Scientist: The target is an anti-sigma-factor antagonist from Streptomycetaceae: MTPIPPPFTVTVECGRSSACFHLAGDLDYNVGDTVVQQARRHLVDHPGLHDLRLDCAELTFCDSVGVSSLLMIHRHAGAHSVRLHLDNRPPFLQRLLDITGLQQLFTHPHIAQQAE

The starting design is an 85-residue minibinder: SREEESKAFEEVLKVLQSFLKKRGFDLKDPESQDLFMYILELLREEIREIFKSGSSDKEERLAKLRKNPEKLFEKAEKIQKKENQ

Backbone model:
Amino acid sequence: MTPIPPPFTVTVECGRSSACFHLAGDLDYNVGDTVVQQARRHLVDHPGLHDLRLDCAELTFCDSVGVSSLLMIHRHAGAHSVRLHLDNRPPFLQRLLDITGLQQLFTHPHIAQQAE
Amino acid sequence: SREEESKAFEEVLKVLQSFLKKRGFDLKDPESQDLFMYILELLREEIREIFKSGSSDKEERLAKLRKNPEKLFEKAEKIQKKENQ
């Protein structure tokens, strides 16, 4: 018996100069392009944004396409002068960021002091 | 299985990242980011093909992949050069 995985979801919360994308489920090749385009669209539609936060607490899986998607979101955010944050990283995601070297792109003062 | 493929991907990726570090690879550079994404896609495809074969030579093929990180890098560079034309 194989359970059907729940669909990947993004729930968006908007502040004045920040936005939070709550990610849940598997960030993989099925959804990677969709989530990148959703983030790109949001950045275009909100030119006053300074911070984009990806809340990763409910992510359950991330493959190579998922990693590439996070990198592309970072590039889009950078092109709009928006800081991208990966919040509430599950251990598997932190391991992938460390292995890929992508952690250096998401470092901020608090996390960098602890990663020592 | 997905878990087995993911473990194999991570093991090769560790060796690949060490190789890239020695070459002065900098992920803050956009051209390096593009190249890295091509490398990740090529690695995913190689891992998937190895597991798809279902044969007992899986570990040997994975070991070859870890032994030759330069091959993936060179393939990715060729793709990047074509995209820049």

Where do they meet?

Colleague: All structures and outcomes here are computed predictions, not measurements. The binder's first helix lies against target Asp26, Phe61, Ser64, Arg95, Ile99 and Thr100. The following loop covers target Gly101, Leu102 and Leu105, and the second helix follows the target helix from Ser64 to Arg75.

Scientist: Binder Phe9 touches target Ser64, Glu10 touches Ile99 and pairs with Arg95, and Asp34 pairs with Arg75. Does Phe9Leu/Glu10Asp/Asp34Glu weaken the interaction?

Colleague: Yes, it is predicted to weaken greatly, with no reliable placement. The charges are preserved, so altered reach or the missing ring may be responsible. The starting design remains our baseline.

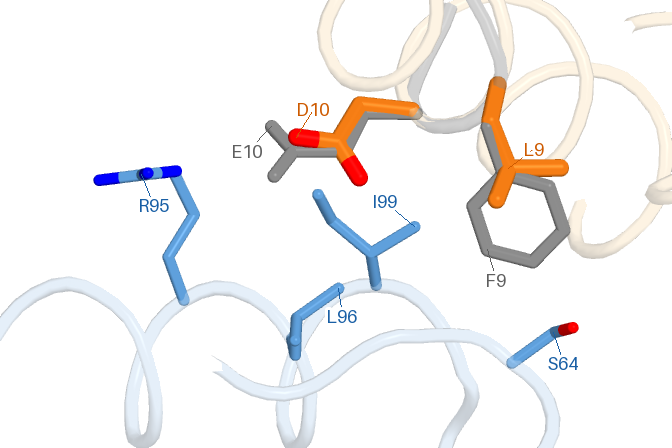
Glu10Asp/Phe9Leu is overlaid on the earlier pose near target Ser64, Arg95 and Ile99, with old side chains gray, new ones orange and target residues blue. These views use one predicted model apiece and draw its polar contacts as dashes; the text follows the consensus of the predictions, so the two can differ.

Scientist: Binder Leu13 touches target Ile99 and Thr100, Leu27 touches Gly101 and Leu102, and Pro30 grazes Arg75. Should Leu13Ile/Leu27Met/Pro30Ala bind worse than the baseline?

Colleague: No, it is predicted to bind better and becomes the baseline. Ile13 keeps only target Thr100 and Ala30 still grazes Arg75, but Met27 adds Gln104 and Leu105. Binder Gln17 also gains a hydrogen bond to target Ile99's backbone. Methionine's reach plausibly helps, though its effect is not isolated.

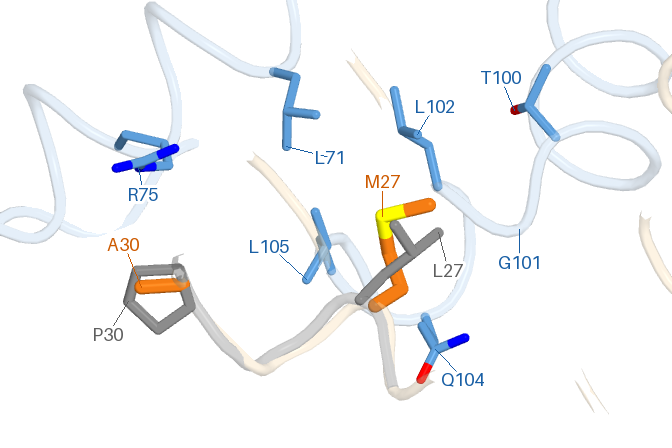
Leu27Met/Pro30Ala is shown with target Arg75, Leu102, Gln104 and Leu105.

Scientist: Binder Arg2 and Glu10 form salt bridges with target Asp26 and Arg95, and binder Gln33 hydrogen-bonds to Arg75. Would Arg2His/Glu10Asp/Gln33Ala hurt the grip?

Colleague: Yes, predicted binding is far weaker, with no dependable pose. The shorter side chains probably cannot maintain those polar links.

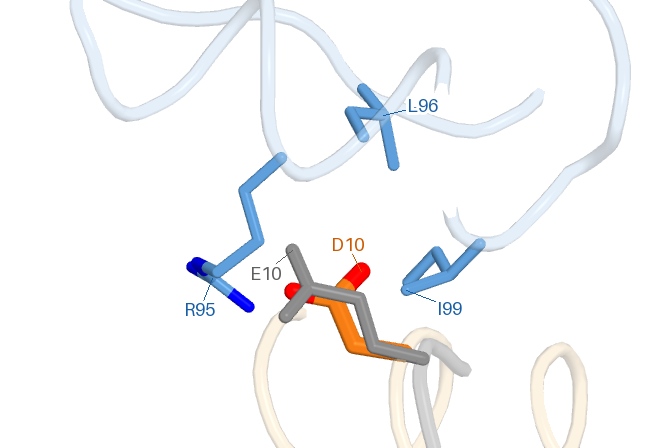
Glu10Asp is overlaid on the earlier pose beside target Arg95, Leu96 and Ile99.

Scientist: Binder Ile13 touches target Thr100, Met27 the patch around Leu102, and Gln33 both Leu71 and Arg75. Is Ile13Met/Met27Leu/Gln33Met better, worse or tied?

Colleague: Worse, by prediction. Met13 adds target Ile99, but Leu27 drops Gly101 and Gln104, and Met33 trades Arg75 for Leu105. Losing loop coverage and the Arg75 hydrogen bond may outweigh the gains.

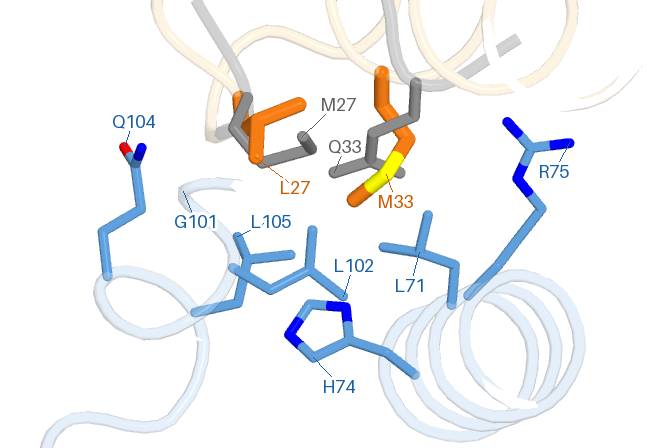
Met27Leu/Gln33Met is shown with target Leu71, Arg75, Gly101 and Leu105.

Scientist: Binder Ser6 touches target Phe61, and Ile13 touches Thr100. If the baseline acquires Ser6Met/Ile13Met, which way does binding move?

Colleague: Upward, the predictions say, and this becomes the baseline. Met6 spans target Phe61, Asp63 and Leu96, while Met13 covers Ile99 and Thr100. Long, flexible nonpolar chains seem to suit this largely hydrophobic surface, though either substitution could drive the gain. Binder Gln17 now bonds to target Thr100's backbone instead.

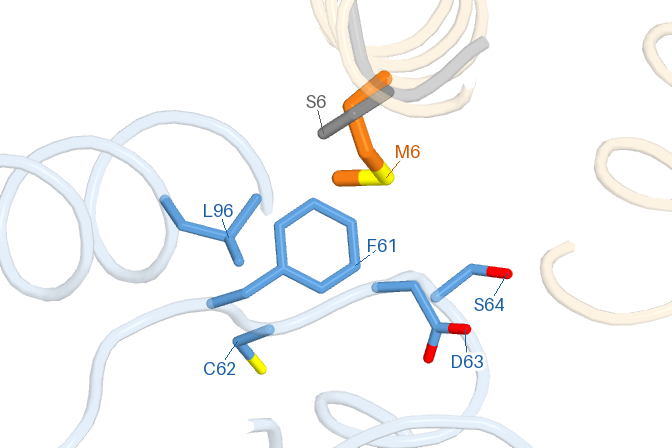
Ser6Met is shown with target Phe61, Asp63 and Leu96.

Scientist: Binder Phe9 rests against target Ser64, Leu96 and Thr100, Gln17 bonds to Thr100, and Asp34 pairs with Arg75. Does Phe9Met/Gln17Val/Asp34Thr weaken the interaction?

Colleague: Yes, the modelled interaction weakens. Met9 touches only target Asp63 and Ser64, Val17 meets Thr100 without a hydrogen bond, and Thr34 replaces the salt bridge with a hydrogen bond. Lost ring packing and poorer polar pairing could both contribute.

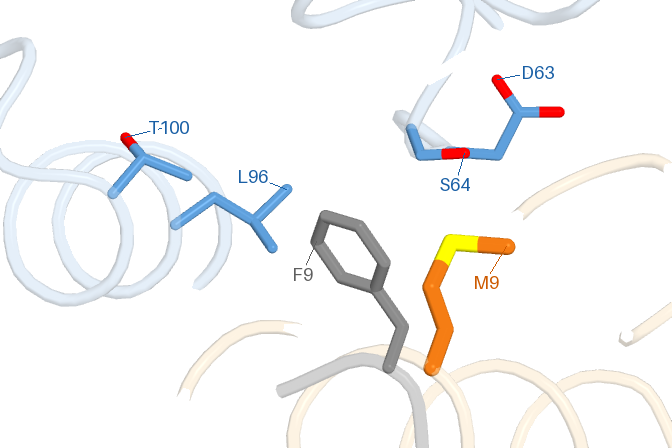
Phe9Met is shown with target Asp63, Ser64, Leu96 and Thr100.

Scientist: Binder Met6 and Phe9 share target Leu96, and binder Leu40 touches Ser68. Should Met6Leu/Phe9Ala/Leu40His bind worse than the baseline?

Colleague: Yes, far worse in the prediction, with no trustworthy pose. Alanine may leave a hollow where the ring sits, but there are no contacts to confirm that.

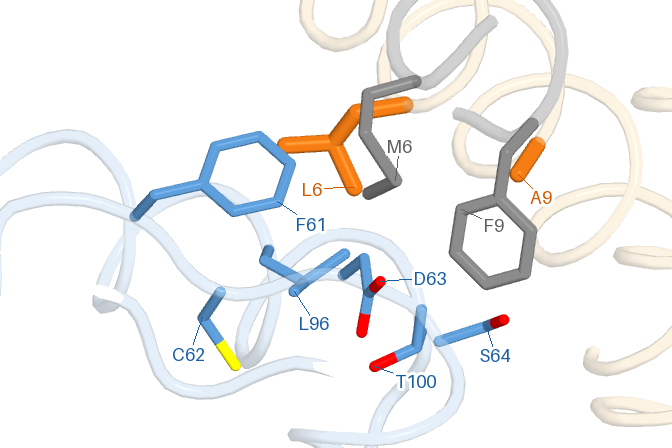
Met6Leu/Phe9Ala is shown with target Phe61, Ser64, Leu96 and Thr100.

Scientist: Binder Met37 lies against target Leu71 and Met72, and Arg44 against Val65. Would Met37Ala/Arg44Asn hurt the grip?

Colleague: Yes, binding is expected to weaken. Ala37 hardly reaches its partners, while Asn44 hydrogen-bonds to target Ser64 and Ser68. Those bonds apparently cannot repay the lost hydrophobic packing.

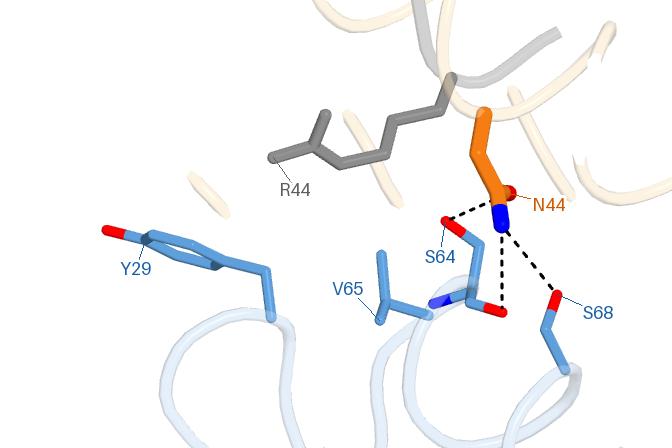
Arg44Asn is shown with target Ser64, Val65 and Ser68.

Scientist: Binder Gln33 bonds to target Arg75 and, like Met37, touches Leu71. Is Gln33Met/Met37Ala better, worse or tied?

Colleague: Worse, as modelled. Met33 touches target Leu71 and Arg75 without the hydrogen bond, and Ala37 only skims the helix. Both Ala37 variants lose, suggesting that bulk matters there, though neither isolates it.

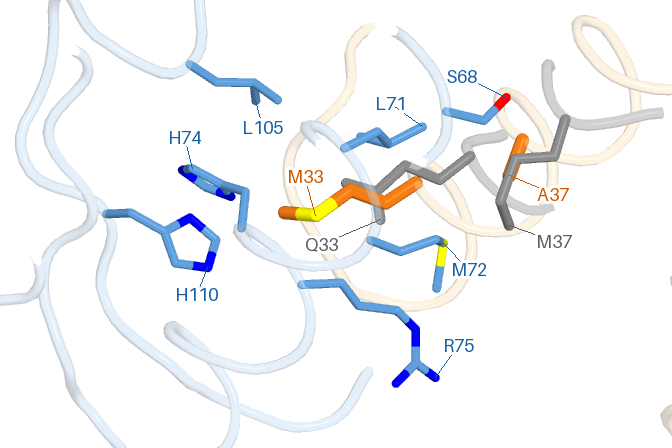
Gln33Met/Met37Ala is shown with target Leu71, Met72 and Arg75.

Scientist: Binder Gln17 bonds to target Thr100's backbone, and Gln33 to Arg75. With Gln17Arg/Gln33Met, where would binding go?

Colleague: Downward, by prediction. Arg17 bonds to target Asp98's backbone and touches Gly101, while Met33 touches only Leu105. The new bond seems a poor exchange for those the glutamines make.

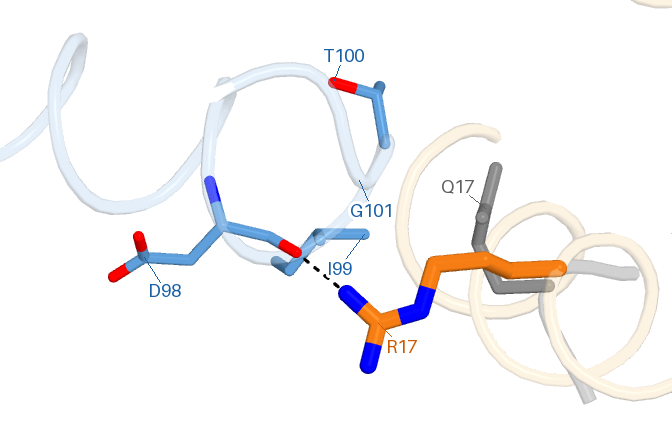
Gln17Arg is shown with target Asp98, Thr100 and Gly101.

Scientist: Binder Gln33 meets target Leu71 and Arg75, and Phe36 meets Thr100 and Leu102. Does Gln33Trp/Phe36Gln weaken the interaction?

Colleague: Yes, predicted binding falls sharply. Trp33 spreads over target Leu71, His74, Arg75 and Leu105 but lacks the Arg75 hydrogen bond. Gln36 bonds to Thr100's backbone and still touches Leu102. Burying a polar amide in place of phenylalanine may cost more than that bond returns.

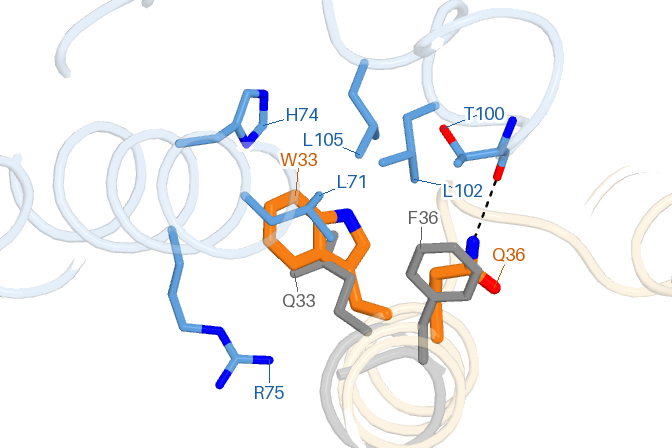
Gln33Trp/Phe36Gln is shown with target Leu71, Arg75, Thr100 and Leu102.

Scientist: Binder Met6 touches target Phe61, Asp63 and Leu96, and Lys14 touches Ile99. Should Met6Phe/Lys14Ser bind worse than the baseline?

Colleague: Yes, it is expected to. Phe6 keeps only target Leu96, and Ser14 makes no lasting contact. The rigid ring may fit less well than methionine, and serine is probably too short.

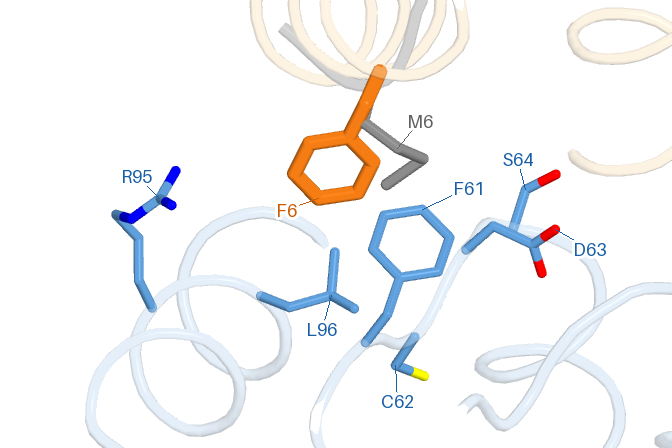
Met6Phe is shown with target Phe61, Asp63 and Leu96.

Scientist: Binder Lys14 touches target Ile99, Met27 covers Gly101, Leu102 and Leu105, and Phe36 meets Thr100 and Leu102. Would Lys14Arg/Met27Trp/Phe36His hurt the grip?

Colleague: Yes, severely, in the prediction. Arg14 only brushes target Ile99, while Trp27 adds Leu71, Gln104 and a bond to Gly101's backbone. His36 bonds to Thr100's backbone but leaves Leu102. A polar residue at binder position 36 is again suspect, though the contacts do not explain so large a drop.

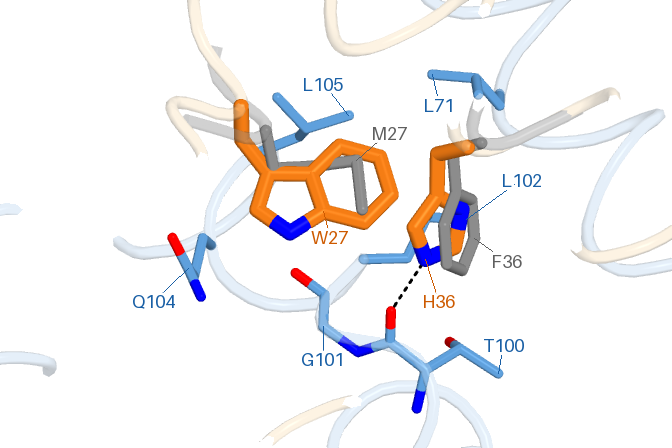
Met27Trp/Phe36His is shown with target Leu71, Thr100, Gly101 and Leu102.

Scientist: Binder Met27 reaches target Gly101, Gln33 bonds to Arg75, and Arg44 touches Val65. How would you tag Met27Leu/Gln33Met/Arg44His: better, worse or tie?

Colleague: Worse, as computed. His44 keeps target Val65 and bonds to Ser64, but Leu27 loses Gly101 and Met33 loses Arg75. The earlier variant containing Met27Leu/Gln33Met shares those losses, making them a plausible cause.

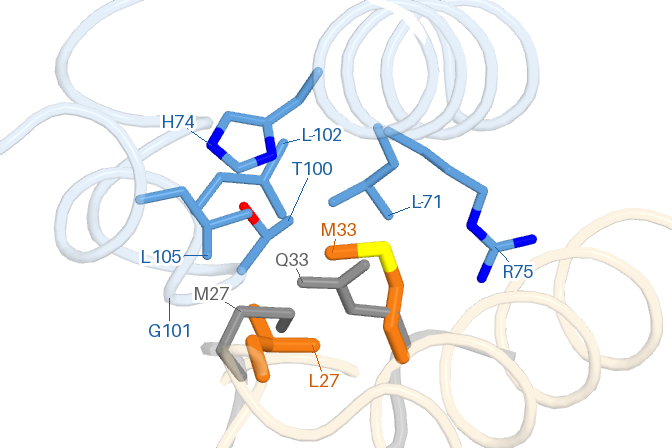
Met27Leu/Gln33Met is shown with target Leu71, Arg75, Gly101 and Leu102.

Scientist: Binder Glu10 pairs with target Arg95 and touches Ile99, and Leu40 touches Ser68. If the baseline acquires Glu10Tyr/Leu40Arg, which way does binding move?

Colleague: Probably nowhere: predicted binding is about the same, so the baseline stays. Tyr10 lies against target Arg95 and Ile99, while Arg40 reaches Ser64 and Val65 and bonds to Ser68. These contacts may offset the lost salt bridge.

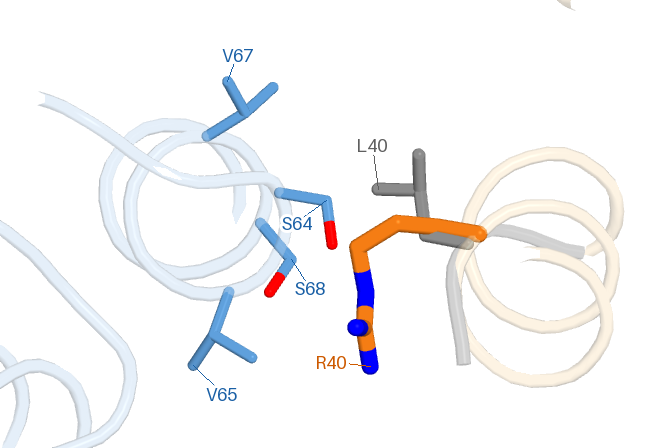
Leu40Arg is shown with target Ser64, Val65 and Ser68.

Scientist: Binder Arg2 pairs with target Asp26, Glu10 with Arg95, and Gln17 bonds to Thr100. Does Arg2Ile/Glu10Val/Gln17Val weaken the interaction?

Colleague: Yes, it is predicted to be far weaker, with no reliable placement. These short, branched nonpolar side chains cannot make those polar links, which may leave the first helix unanchored.

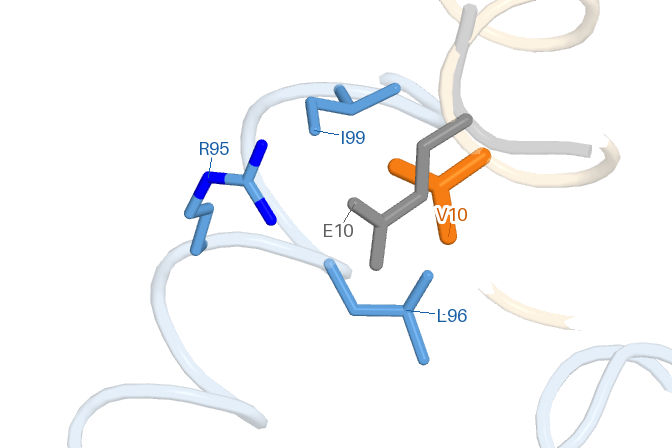
Glu10Val is overlaid on the earlier pose beside target Arg95, Leu96 and Ile99.

Scientist: Which design is best overall?

Colleague: The one carrying Ser6Met/Leu13Met/Leu27Met/Pro30Ala, which has a confidently modelled interface and is predicted to bind far better than the start.

Its sequence is: SREEEMKAFEEVMKVLQSFLKKRGFDMKDAESQDLFMYILELLREEIREIFKSGSSDKEERLAKLRKNPEKLFEKAEKIQKKENQ

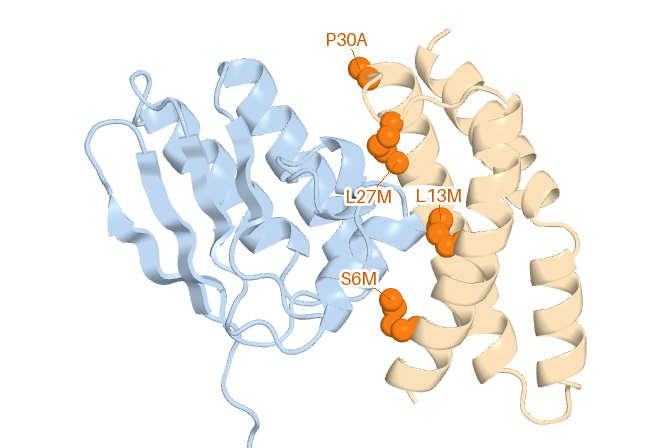
The final complex shows the target in pale blue and the binder in pale orange, with side chains that differ from the start as orange spheres.

Scientist: What does this target want from a binder?

Colleague: The predictions favor flexible nonpolar reach: methionine at binder position 6 for target Phe61 and Leu96, at 13 for Ile99 and Thr100, and at 27 for Gly101, Leu102 and Leu105. They also favor keeping the hydrophobic bulk of binder Phe9, Phe36 and Met37.

Around that core, they favor binder Arg2 for target Asp26, Gln17 for Thr100's backbone, and Gln33 and Asp34 for Arg75. Binder position 10 seems to need length to reach target Arg95 and Ile99, with glutamate serving and tyrosine tolerated alongside Arg40.

They disfavor short side chains at binder positions 10 and 37, polar ones at 36, and giving up the ring at 9 or the hydrogen bond at 33, even when new contacts appear. Because the substitutions come in groups, each preference remains an inference.